Client: The target is the signal recognition particle 9 kDa protein from Naegleria: MSATTTKNNNTYKCQSMDEFISKTEALFNQFPNDTRYVMKFSNKKGKMSLKTTNDTYVVKYCTDQASDLQHLEKLNNFVMTVTTSKSKLLENY

My starting nanobody, numbered sequentially, is: QVQLVESGGGLVQAGGSLRLSCAASGSIDGIILRGWYRQAPGKQRELVAAIANDGGLFYADSVKGRFTLSRDNAKNTVYLQMNSLKPEDTAVYYCNVLDGSFYWGQGTQVTVSS

Structure prediction before any mutation:
Amino acid sequence: MSATTTKNNNTYKCQSMDEFISKTEALFNQFPNDTRYVMKFSNKKGKMSLKTTNDTYVVKYCTDQASDLQHLEKLNNFVMTVTTSKSKLLENY
Amino acid sequence: QVQLVESGGGLVQAGGSLRLSCAASGSIDGIILRGWYRQAPGKQRELVAAIANDGGLFYADSVKGRFTLSRDNAKNTVYLQMNSLKPEDTAVYYCNVLDGSFYWGQGTQVTVSS
């Protein structure tokens, strides 16, 4: 997000899996109630497409590289954890 | 829950072939990706090959042209045909499925002698 401007429905196309993971973590941490993650497999474009969005900001990554799939388990575990963060907060109290 | 049964590992000379099988059972309707990972002693687990529901295939660069992943949907089984095997392919091979969560088989040893 630019410090000088705020844009609705801004789409950012990541250049790497590491960048996608970092921006996804930032979105979920900043907007936990509004952020969702989508993983799609399609032979027509990139074989795997990842999207994280809160309807205002959209972060995307597409890849046909098997090496990127190695990161999916960690990424998906993070997403599952943050979508159940209420349970974790209750445990801390 | 998803249960995975792997088979087909063993000892083979360099240049040889093996065929691994992985049958999935249980709550399988939600599976969106199936495949194989491997882990050699002292190394990180790495993806070998995976197939998505729409038939999209992923291969590690180190196995392209030598390994072929295929599936039999009627049997809920994927096969990894491993040709032109090298000593570097020696590892425990783990069947894997993804339905949002990752499920792992117990692993099958593949040993390629020089």

Where is the site?

Consultant: It spans the target's strand residues Met39, Phe41 and Met48, loops around Asn43, Lys47 and Asp64, and a helical surface including Ala66, Leu69, Leu72 and Glu73. All structures and binding changes here are computed, not measured.

Client: Should Leu33Ile, Asp54Asn and Ser101Gly go into affinity maturation together?

Consultant: No; predicted binding falls sharply. Originally, Leu33 in CDR1 rests against target Phe41, Asp54 in CDR2 hydrogen-bonds with target Asn43, and Ser101 in CDR3 grazes target Met80. The variant has no reliable placement, and no single mutation can be blamed.

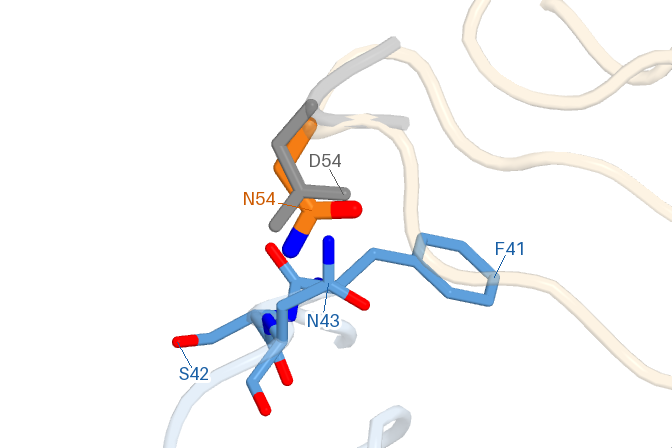
Asp54Asn overlaid on the earlier pose near target Phe41, Ser42 and Asn43, with the old side chain gray, the new orange and the target's residues blue. The close-ups each come from a single predicted structure, whose polar contacts are dashed; the text follows the consensus of the predictions, so the two can differ.

Client: Is Phe58Ser expected to increase affinity?

Consultant: No; a large decrease is expected. This CDR2 ring nestles among target Phe41, Lys47, Met48, Asp64, Ala66 and Leu69. Small, polar serine probably cannot fill that space, and the docking becomes uncertain.

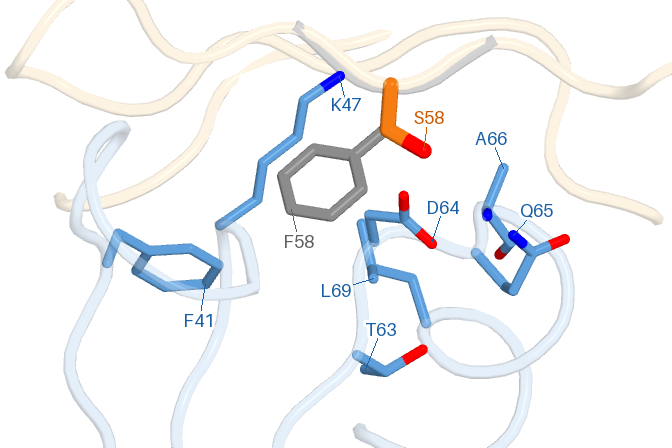
Phe58Ser overlaid on the earlier pose near target Phe41, Lys47 and Leu69.

Client: Any binding benefit from Ser101Asp?

Consultant: None; it is a predicted liability, with no dependable pose. Serine only brushes target Met80, so lost contact explains little; the added charge may be unwelcome.

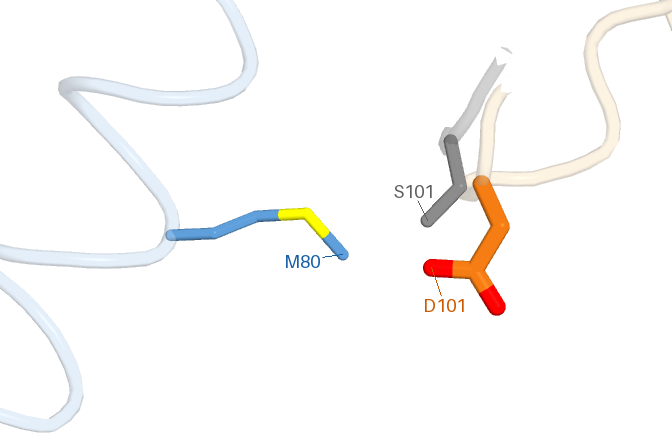
Ser101Asp overlaid on the earlier pose near target Met80.

Client: Is the Gly100Asp variant a poorer binder than the running best?

Consultant: Yes, far poorer in the prediction, and its placement is unclear. This CDR3 glycine skims target Asn76 and Met80. The loop may need its flexibility or small size.

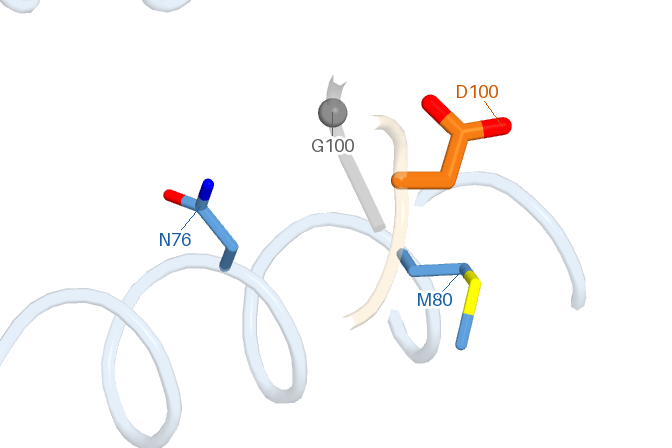
Gly100Asp with target Asn76 and Met80.

Client: Should Ala52Met, Gly56Tyr and Tyr59Leu go forward together?

Consultant: No; they are predicted to undermine binding severely. In CDR2, Ala52 sits against target Phe41, while Gly56 and Tyr59 lightly touch target Asn43 and Ala66, respectively. Crowding could explain why no convincing pose emerges, but the effects cannot be separated.

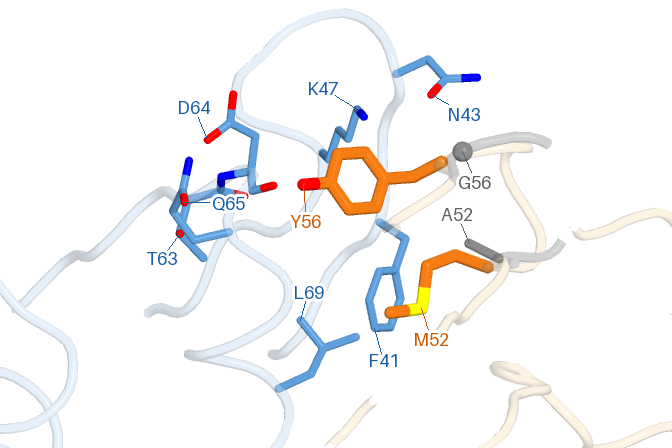
Gly56Tyr and Ala52Met overlaid on the earlier pose near target Phe41, Asn43 and Lys47.

Client: Would Phe58Ala raise affinity?

Consultant: No; expect a steep drop, with the docking unresolved. Alanine is nonpolar but lacks the ring's reach to target Phe41 and Leu69, suggesting that serine's polarity is not the whole problem.

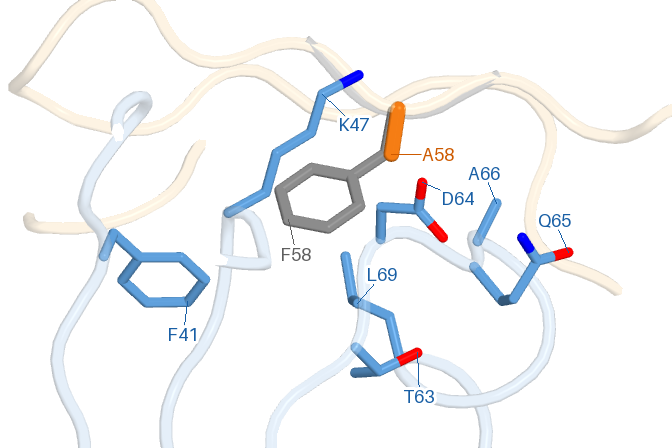
Phe58Ala overlaid on the earlier pose near target Phe41, Ala66 and Leu69.

Client: Any gain from Phe58Tyr?

Consultant: None; it is a major predicted liability and yields no trustworthy pose. The ring remains, so the added hydroxyl may not fit among target Lys47, Asp64 and Ala66.

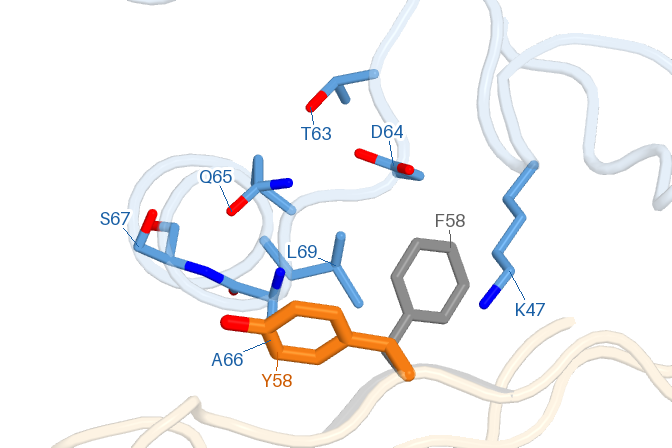
Phe58Tyr overlaid on the earlier pose near target Lys47, Asp64 and Ala66.

Client: Does Leu33Asn make a poorer binder than the running best?

Consultant: Yes, much poorer as modelled, with no settled placement. A small polar amide probably cannot replace leucine's hydrophobic contact with target Phe41.

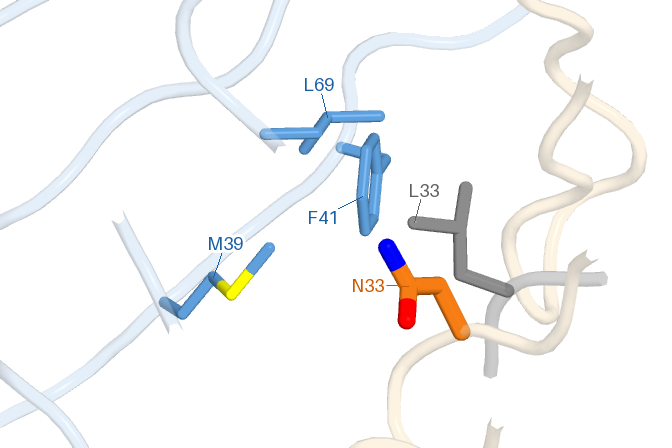
Leu33Asn with target Met39, Phe41 and Leu69.

Client: Should Gly55Tyr go into the maturation round?

Consultant: No; predicted binding suffers badly and the pose is uncertain. This CDR2 glycine only grazes target Asn43, but a bulky ring may crowd it or distort the binder's loop.

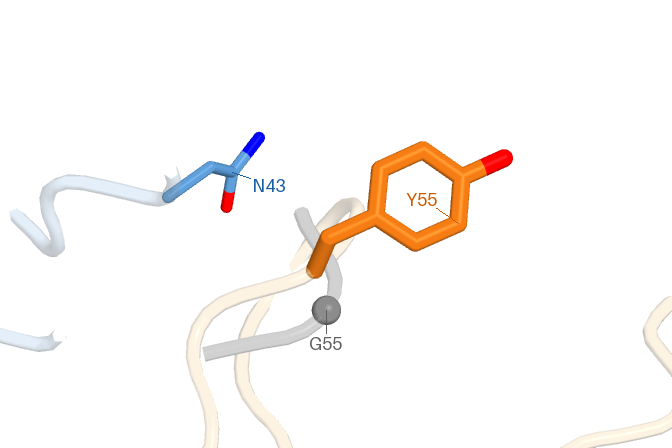
Gly55Tyr with target Asn43.

Client: Is Gly56Val expected to increase affinity?

Consultant: Yes, an increase is expected, making this the running best. Where glycine just brushes target Asn43, valine lies against target Phe41, Ser42, Asn43 and Lys47. That compact hydrophobic bulk apparently outweighs losing the binder's Asp54 hydrogen bonds to target Asn43 and its Phe58 contact with target Asp64.

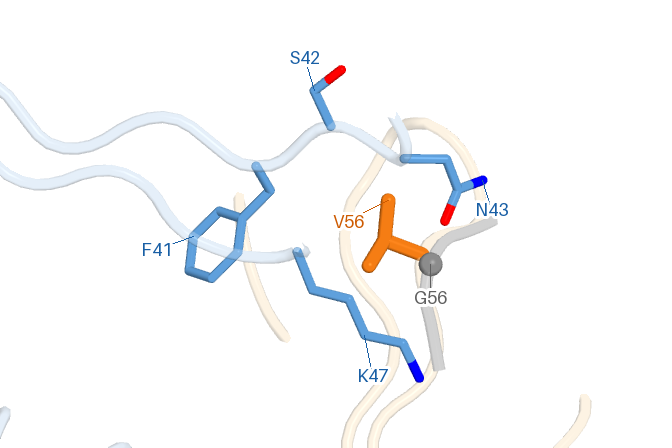
Gly56Val with target Phe41, Ser42, Asn43 and Lys47.

Client: Any benefit from adding Asp54Asn?

Consultant: Yes, a predicted benefit, so it joins Val56 in the running best. Aspartate now only skims target Phe41 and Ser42, whereas asparagine hydrogen-bonds to the Phe41 backbone. Its amide can donate a hydrogen bond, which a charged aspartate side chain cannot. The earlier unfavorable trio containing it lacks Val56 and carries other mutations.

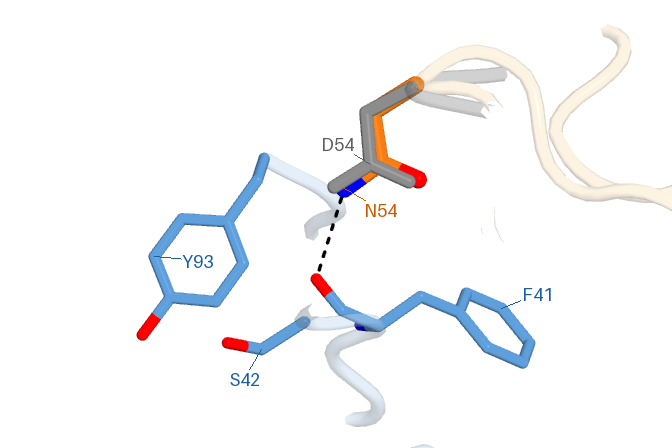
Asp54Asn with target Phe41, Ser42 and Tyr93.

Client: Is the Phe58Arg variant poorer than the running best?

Consultant: Yes, far poorer by prediction, and without a credible pose. A flexible, charged chain probably suits target Phe41, Met48 and Leu69 less well than the ring, and target Lys47 may repel it.

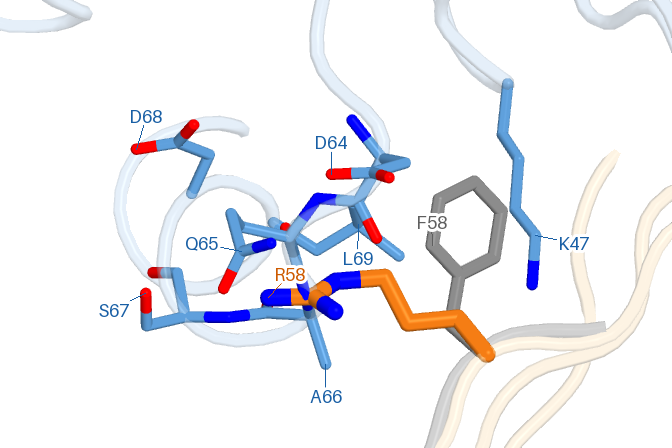
Phe58Arg overlaid on the earlier pose near target Lys47, Asp64 and Leu69.

Client: Should Leu33Tyr go into maturation?

Consultant: Not on its own; predicted binding drops sharply. Tyrosine keeps the contact with target Phe41 and reaches target Leu72, but the binder's framework Tyr37 loses a hydrogen bond to the target's Leu69 backbone. The larger ring may fit awkwardly in this pose.

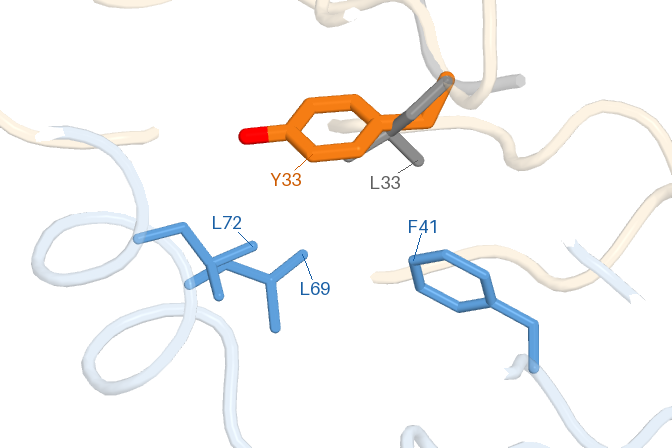
Leu33Tyr with target Phe41, Leu69 and Leu72.

Client: Is Phe102His expected to raise affinity?

Consultant: No; a decrease is expected. This CDR3 phenylalanine touches target Leu72 and Glu73; smaller, more polar histidine keeps only Glu73. The binder's Ile32 gains target Met39 and Phe41, and its Leu98 trades Met39 for Leu72. That apparently cannot offset losing hydrogen bonds from binder Tyr37 to target Leu69 and from binder Trp104 to target Glu73.

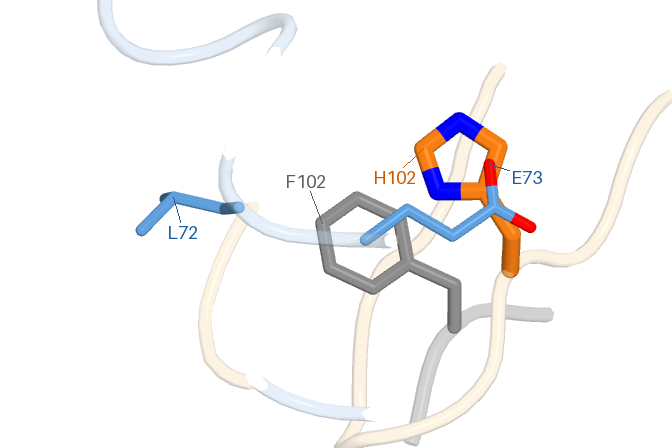
Phe102His with target Leu72 and Glu73.

Client: Any benefit from Leu33Tyr, Ser101Gly and Phe102His together?

Consultant: Yes, a predicted benefit, and all three enter the running best. The pose shifts: Tyr33 leaves target Phe41, lies against target Leu69 and Leu72, and hydrogen-bonds to the Leu69 backbone. His102 touches target Glu73 but not Leu72, and Gly101 grazes Glu73 where serine has no steady contact.

The binder's Ile32 picks up target Met39 and Phe41, and its Leu98 moves from Met39 to Glu73, while its Tyr37 and Trp104 hydrogen bonds go. Perhaps a smaller, more flexible CDR3 lets tyrosine settle, but the credit belongs to the combination.

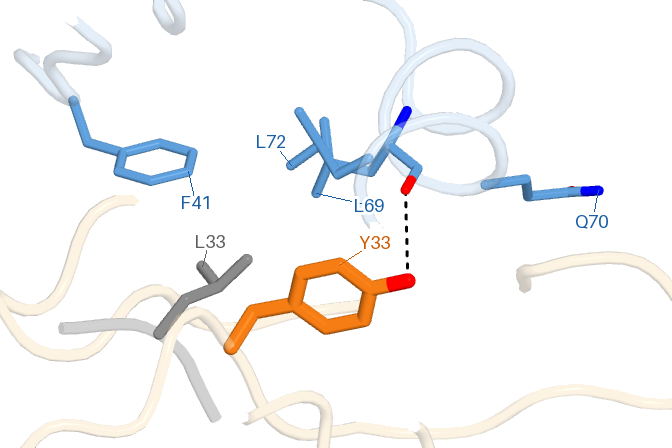
Leu33Tyr with target Phe41, Leu69, Gln70 and Leu72.

Client: Do Ile32Pro, Leu57Phe and Gly100Asn together make a poorer binder than the running best?

Consultant: Yes, much poorer as predicted, with no reliable docking. Beforehand, Ile32 in CDR1 covers target Met39 and Phe41, the Leu57 backbone in CDR2 hydrogen-bonds to target Lys47, and Gly100 skims target Glu73 and Asn77. Proline or the loss of glycine could distort the loops, though neither is isolated.

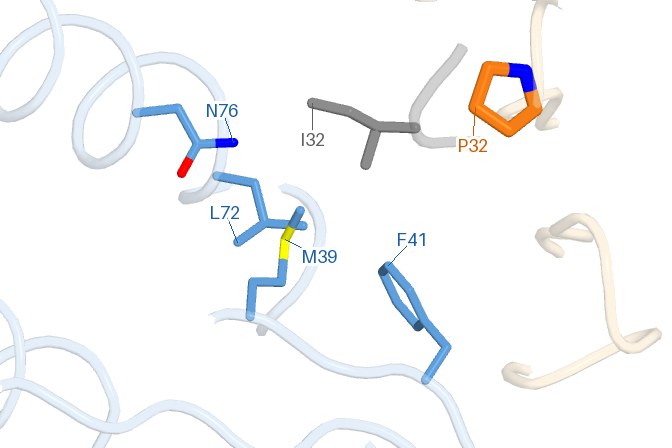
Ile32Pro overlaid on the earlier pose near target Met39, Phe41 and Leu72.

Client: Which design is best overall?

Consultant: The one carrying Leu33Tyr, Asp54Asn, Gly56Val, Ser101Gly and Phe102His. Its predicted binding is far better than the start's, and its interface is modelled with confidence: QVQLVESGGGLVQAGGSLRLSCAASGSIDGIIYRGWYRQAPGKQRELVAAIANNGVLFYADSVKGRFTLSRDNAKNTVYLQMNSLKPEDTAVYYCNVLDGGHYWGQGTQVTVSS

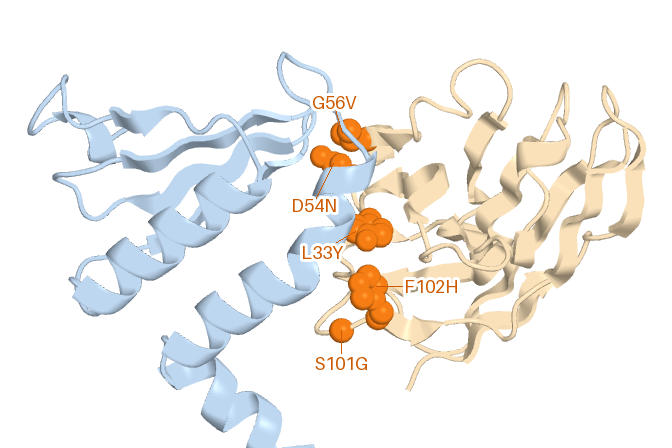
The final complex, target pale blue and binder pale orange, with side chains that differ from the start as orange spheres.

Client: What does this target want from a binder?

Consultant: The predictions favor hydrophobic cover around target Phe41 and Leu69. On the binder, that means phenylalanine at 58, where serine, alanine, tyrosine and arginine all fare badly, supported by Ile32, Ala52 and compact Val56, with framework Tyr37 and Leu47 against the target helix.

They also favor hydrogen bonds to the target's backbone: from Asn54 to Phe41, and from Tyr33 to Leu69. Keep the binder's Tyr33, Gly101 and His102 as a set, since the tyrosine or histidine alone lowers predicted binding. Avoid a bulky ring at binder position 55, asparagine at 33, and aspartate at 100 or 101.